Our target is a DUF536 domain-containing protein from Vagococcus lutrae: MEGMTFRQVSDKADIARTTVYTRLKNIEVLNNELYNSYVFMDNNGTRRIRNEKVDEVIEIISSDNFPNNIELSQTVQTEDLIGTDIEAIKTLTEQLEYERDRYEKLFERYTELVDQVQSNSDRLLQITENQQVIMREHKLLDNSDKVHQQEIKEKPKEVIPDEQIKKTSWISKLFGK

We start from this 66-residue minibinder: SAREAMRAMRESVYGQIMRVLREMKSEELTRILRELADEALEQGSLRILAKTLALARRILARERAQ

Computed backbone of the complex, before any changes:
């Protein structure tokens, strides 16, 4: 059975080793069955992540929404009793509302970007169509032995470059972080 | 997939919260924590679900110590 060490995963994902160890431990705590589907022990007793699961694991442990410190221990601490239970719940509710507002704002920005890309594509299409008309007029004038060429170009008709695919990938990276 | 794995973790934590809430004495805190857990699950916030579980466990431990 082949797999990557946690160090190799840390290097591949550009994530600190301690973060990888902590978040994998958190997966184990949150869902032991899922953890065992990802992690195995090699013949030397070194823990490894199955090769076919590495990308899935990296996506999970890189998520902004993944808990960094899980206090699932039932240990009671005096500092934890500073506020009332109601105040603690209000704080968690406010954090949840903050997360929702942040994601809504990110979604609005994504939608605006998509609209801008489509608008730019429409403008480029219009310019290209105008250039085709100008070229037809130039060809007709050349056939008539008359040269009168309009230089007015509003927008060329162009196919969106492959950079749009990378911009989409950039947007996915932004939301994934 | 990563999406299915995250859902499984969220559902596992939610189930653990409900188990804790069944053993809690305070009806008011139980209702409020259930509402928070329900909202966090619907929103897909594993982080808030995990913190909610931790808070519920602390409350139950305090109740049992009394």
């Amino acid at each position: 059975m082949e797999g990557m060490t946690f160090r190799q995963v840390s290097d591949k994902a550009d994530i600190a080793r301690t973060t990888v160890y902590t978040r994998l431990k958190n997966i184990e705590v949150l869902n032991n069955e899922l953890y065992n589907s990802y992690v195995f022990m090699d013949n030397n007793g070194t823990r490894r992540i199955r090769n076919e699961k590495v990308d899935e694991v990296i996506e999970i442990i890189s998520s902004d929404n993944f808990p960094n410190n899980i206090e699932l221990s039932q240990t009671v601490q005096t500092e934890d009793l500073i506020g009332t239970d109601i105040e603690a719940i209000k704080t968690l509710t406010e954090q949840l509302e903050y997360e929702r507002d942040r994601y809504e704002k990110l979604f609005e920005r994504y939608t605006e970007l998509v609209d801008q890309v489509q608008s730019n594509s429409d403008r480029l299409l219009q310019i290209t169509e105008n250039q085709q008309v100008i070229m037809r007029e130039h060809k007709l004038l050349d056939n008539s032995d008359k040269v009168h060429q309009q230089e007015i170009k509003e927008k060329p008709k162009e196919v969106i470059p492959d950079e749009q695919i990378k911009k989409t990938s950039w947007i996915s990276k932004l939301f994934g972080k | 997939s990563a999406r299915e794995a995250m859902r499984a973790m969220r559902e596992s934590v939610y189930g653990q919260i409900m188990r804790v809430l069944r053993e809690m004495k305070s009806e008011e805190l139980t209702r409020i924590l259930r509402e928070l857990a329900d909202e966090a699950l619907e929103q897909g916030s594993l982080r808030i679900l995990a913190k909610t579980l931790a808070l519920a466990r602390r409350i139950l431990a305090r109740e049992r110590a009394q």

The binder's three helices cover two main patches. Helix 1 lies against a hydrophobic surface formed by the target's I27, L30, L34, I60 and F66. Helices 2 and 3 flank a target helix that presents I89, L92 and L96, between the acidic D85 and E99. Nothing here is measured: all structures and binding effects are computed. Each mutation is made in the best binder so far, which we call the template.

In trial 1, I to M at position 32 is predicted to improve binding. On helix 2, isoleucine touches the target's I89, while methionine reaches I86 as well. The longer, flexible chain probably covers this hydrophobic ridge better, although contacts also shift elsewhere. M32 joins the template.

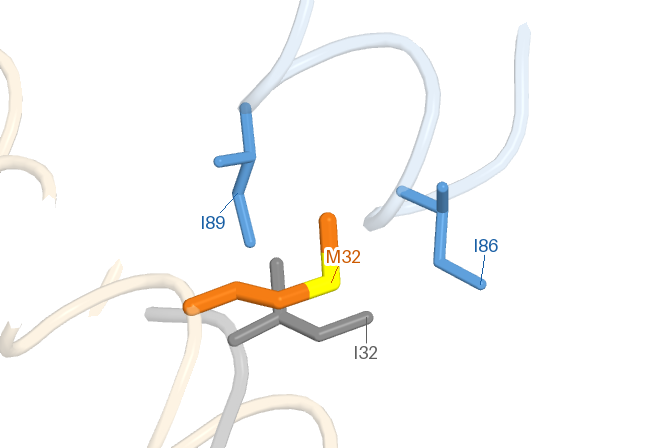
I to M at position 32, with the old side chain gray, the new one orange, and target I86 and I89 blue. Throughout, dashed lines are the polar contacts of just the one model drawn; the text follows the consensus of the predictions, so the two can differ.

Trial 2 changes M to Y at position 6, and computed binding goes up. Methionine rests against the target's F66. Tyrosine keeps that contact, packs against I60 and hydrogen-bonds to its backbone, so a ring seems to suit this surface. The binder's Q16 also gains hydrogen bonds to the target backbone at V29 and L30. We carry Y6 forward.

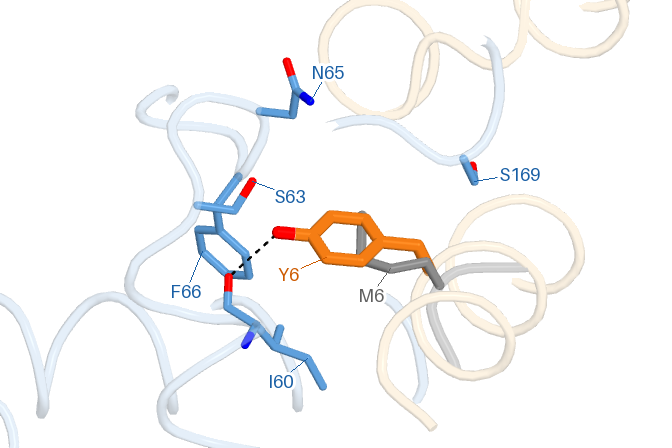
M to Y at position 6, near target I60, S63, N65 and F66.

In trial 3, E to R at position 42 leaves predicted binding about the same. Neither side chain has a lasting contact with the target, which may be why reversing the charge matters so little. The template keeps E42.

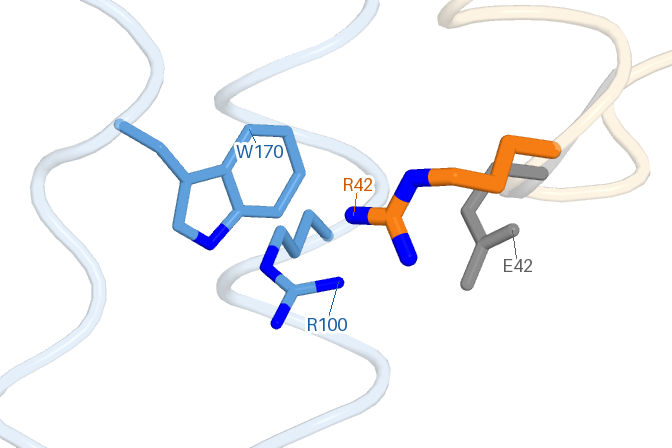
E to R at position 42, with target R100 and W170.

Trial 4, Y to L at position 6, is predicted to impair binding. Leucine still touches the target's F66 but loses both the packing and the hydrogen bond with I60. Being hydrophobic is apparently not enough to replace the ring, and Y6 stays.

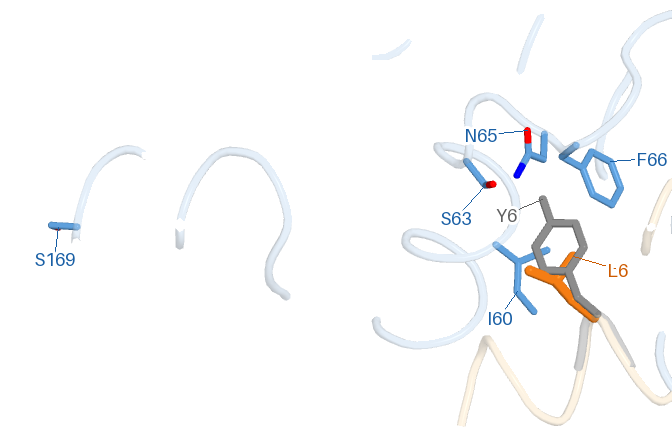
Y to L at position 6, near target I60, S63, N65 and F66.

With M to L at position 9, in trial 5, computed binding goes down sharply. Both residues contact the target's I27, L30 and L34, so their partners alone don't explain the drop. Elsewhere, binder Q16 loses its bond to target V29, and binder L46 leaves target L30. Perhaps branched leucine seats the helix differently. We keep M9.

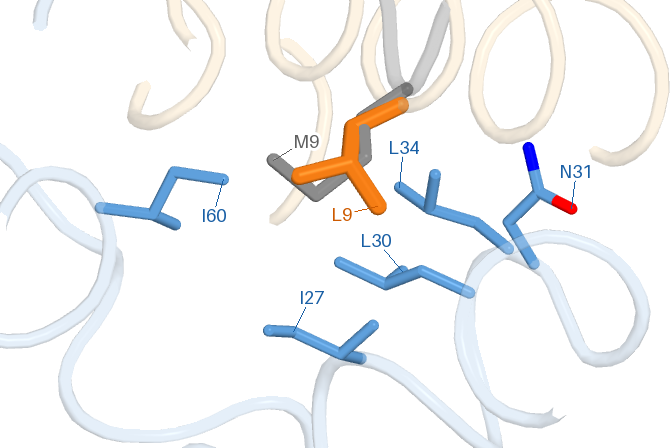
M to L at position 9, among target I27, L30, N31, L34 and I60.

Trial 6 takes R to Q at position 62, with little change in predicted binding. Arginine forms a salt bridge with the target's D85, whereas glutamine only grazes it. That bridge, at the edge of the interface, seems dispensable, but with no gain the template stands.

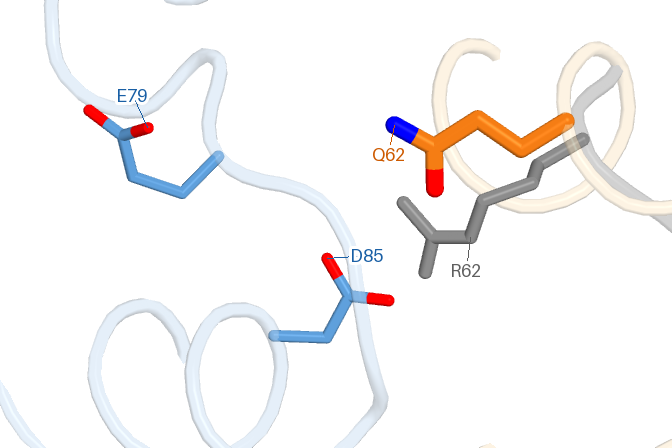
R to Q at position 62, with target E79 and D85.

In trial 7, M to Y at position 32 holds computed binding about level. Tyrosine lies on the target's I86 and I89 just as methionine does, and the extra bulk brings no evident benefit. M32 remains.

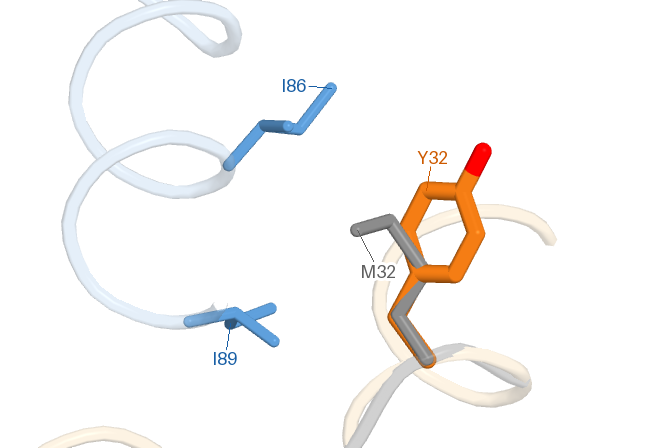
M to Y at position 32, beside target I86 and I89.

Trial 8, E to R at position 28, is predicted to be roughly neutral. Either side chain merely brushes the target's I86, which offers no charge to pair with. We retain E28.

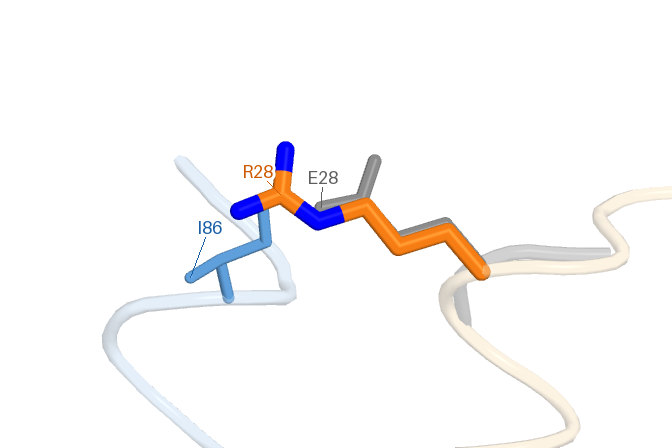
E to R at position 28, beside target I86.

For trial 9, M to Q at position 32, computed binding hardly moves. Glutamine keeps the contact with target I89 and gives up I86. This tempers our reading of trial 1, since reaching I86 is unlikely to be the whole explanation for that gain. We stay with methionine.

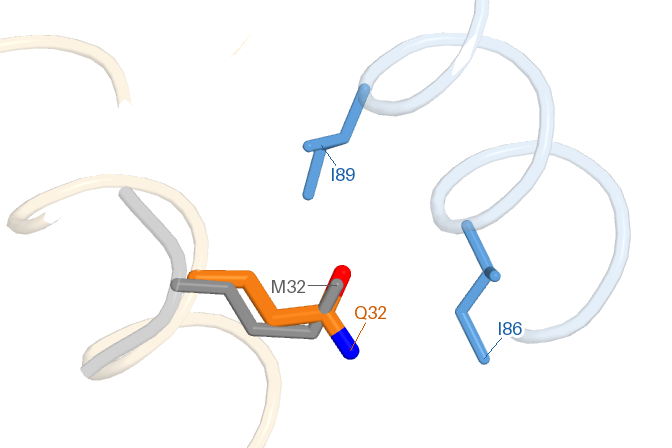
M to Q at position 32, beside target I86 and I89.

Trial 10 changes T to V at position 52, and predicted binding is essentially unchanged. Replacing a hydroxyl with a methyl adds hydrophobicity but no reach, and both residues only skim the target's L92. T52 stays.

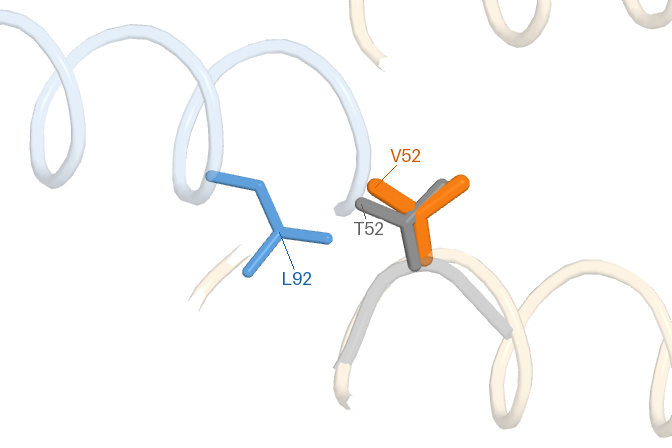
T to V at position 52, near target L92.

In trial 11, R to H at position 47 makes no clear difference to computed binding. The salt bridge to the target's E99 gives way to glancing contacts with P67, N68, I70 and E99. This charge pair also appears to contribute little, and the template is unchanged.

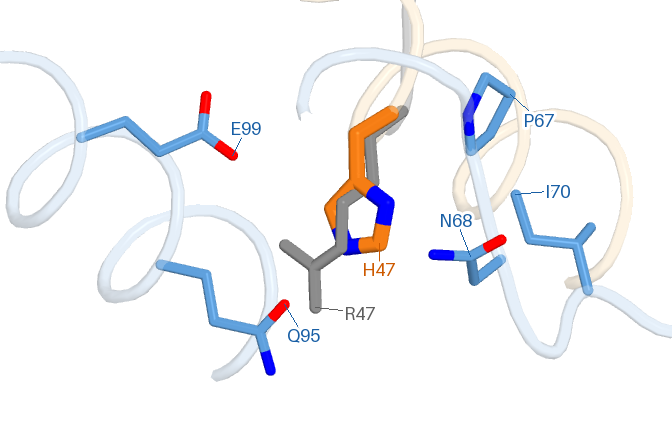
R to H at position 47, with target P67, N68, I70, Q95 and E99.

Trial 12, S to D at position 12, is predicted to diminish binding greatly. Serine hydrogen-bonds to the backbone of target L30 and sits against N31. Aspartate scarcely meets either, and the binder's Q16 loses its bonds to the target backbone too. A likely reason is that serine can donate a hydrogen bond to a carbonyl oxygen, while charged aspartate cannot and would repel it. We keep S12.

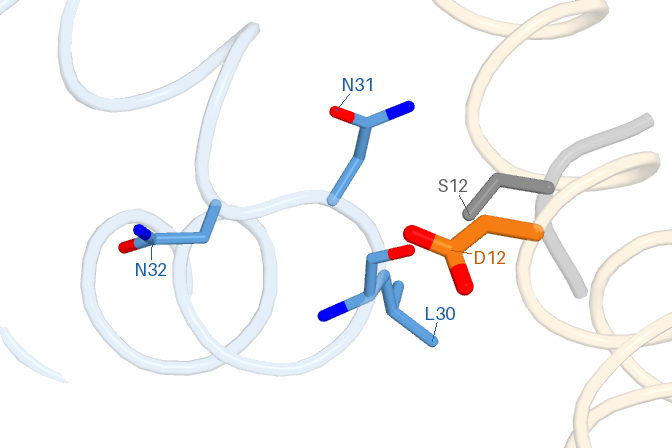
S to D at position 12, near target L30, N31 and N32.

With Y to F at position 6, in trial 13, predicted binding holds steady. Phenylalanine lacks the hydrogen bond to target I60, yet nestles against I60, S63, N65 and F66. Since methionine and leucine both fare worse than tyrosine, we can infer that the ring matters more than its hydroxyl. Y6 remains in the template.

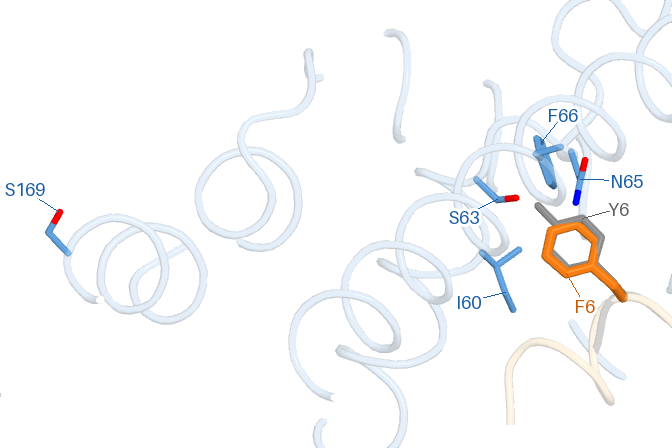
Y to F at position 6, near target I60, S63, N65 and F66.

In trial 14, A to I at position 5 sends computed binding far down. Alanine fits against the target's L34 and I60, while isoleucine contacts E56 and I60. Meanwhile, binder M9 loses target I27 and L30, and binder A8 loses its backbone hydrogen bond to target N31. The larger side chain probably wedges helix 1 away from the surface, so A5 stays.

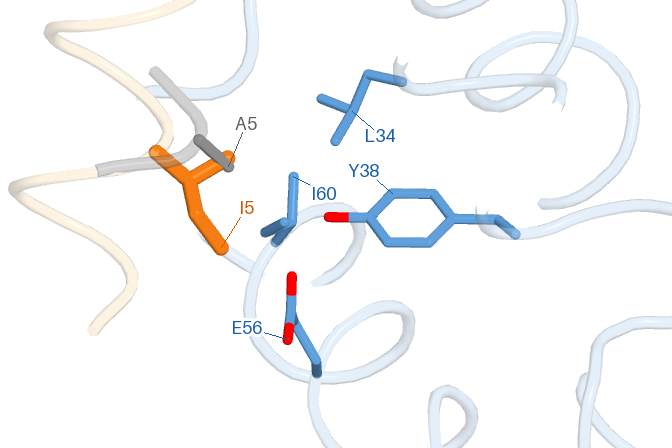
A to I at position 5, among target L34, Y38, E56 and I60.

Trial 15, A to F at position 8, leaves predicted binding much as it was. The binder's backbone still bonds to target N31, and the ring adds packing against N31, E33 and L34. There seems to be room for bulk here but no reward for it, and we keep A8.

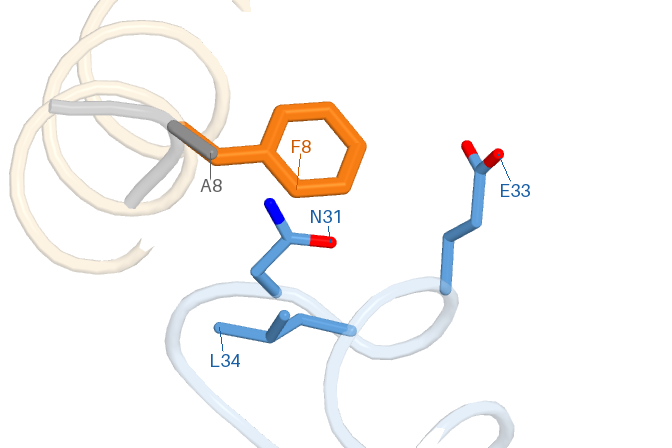
A to F at position 8, beside target N31, E33 and L34.

The best design therefore carries I to M at position 32 and M to Y at position 6. It is predicted to bind far better than the starting binder, with a confidently modelled interface. Here is its sequence: SAREAYRAMRESVYGQIMRVLREMKSEELTRMLRELADEALEQGSLRILAKTLALARRILARERAQ

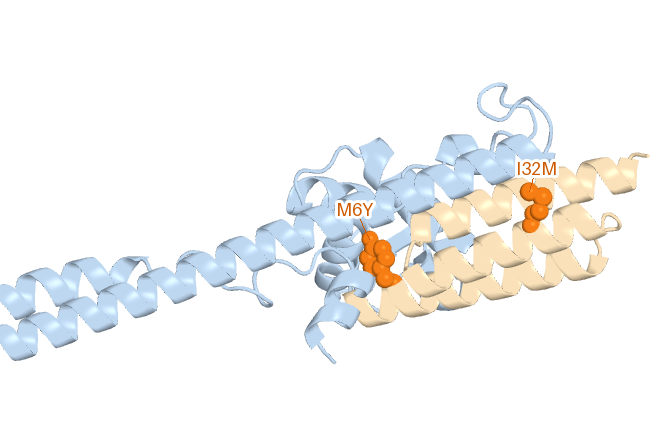
The final complex, with the target pale blue, the binder pale orange, and the changed side chains Y6 and M32 as orange spheres.

So what does this target want from a binder? The predictions favor a close fit along helix 1: a small residue at position 5, an aromatic ring at 6 against target I60 and F66, flexible methionine at 9, and a small hydrogen-bond donor at 12 facing the backbone of target L30. They argue against isoleucine at 5, leucine at 6 or 9, and aspartate at 12.

At the other patch, methionine at binder position 32 is favored over isoleucine, with tyrosine and glutamine serving about as well as methionine. The binder's L33, L36, I48 and L55 supply hydrophobic packing against the target helix, though no trial tests them. The salt bridges from binder positions 47 and 62 can each be given up at little predicted cost, and reversing the charge at 28 or 42 gains nothing. Above all, the predictions favor side chains that fill the hydrophobic surface while leaving helix 1 seated and its hydrogen bonds around target L30 intact.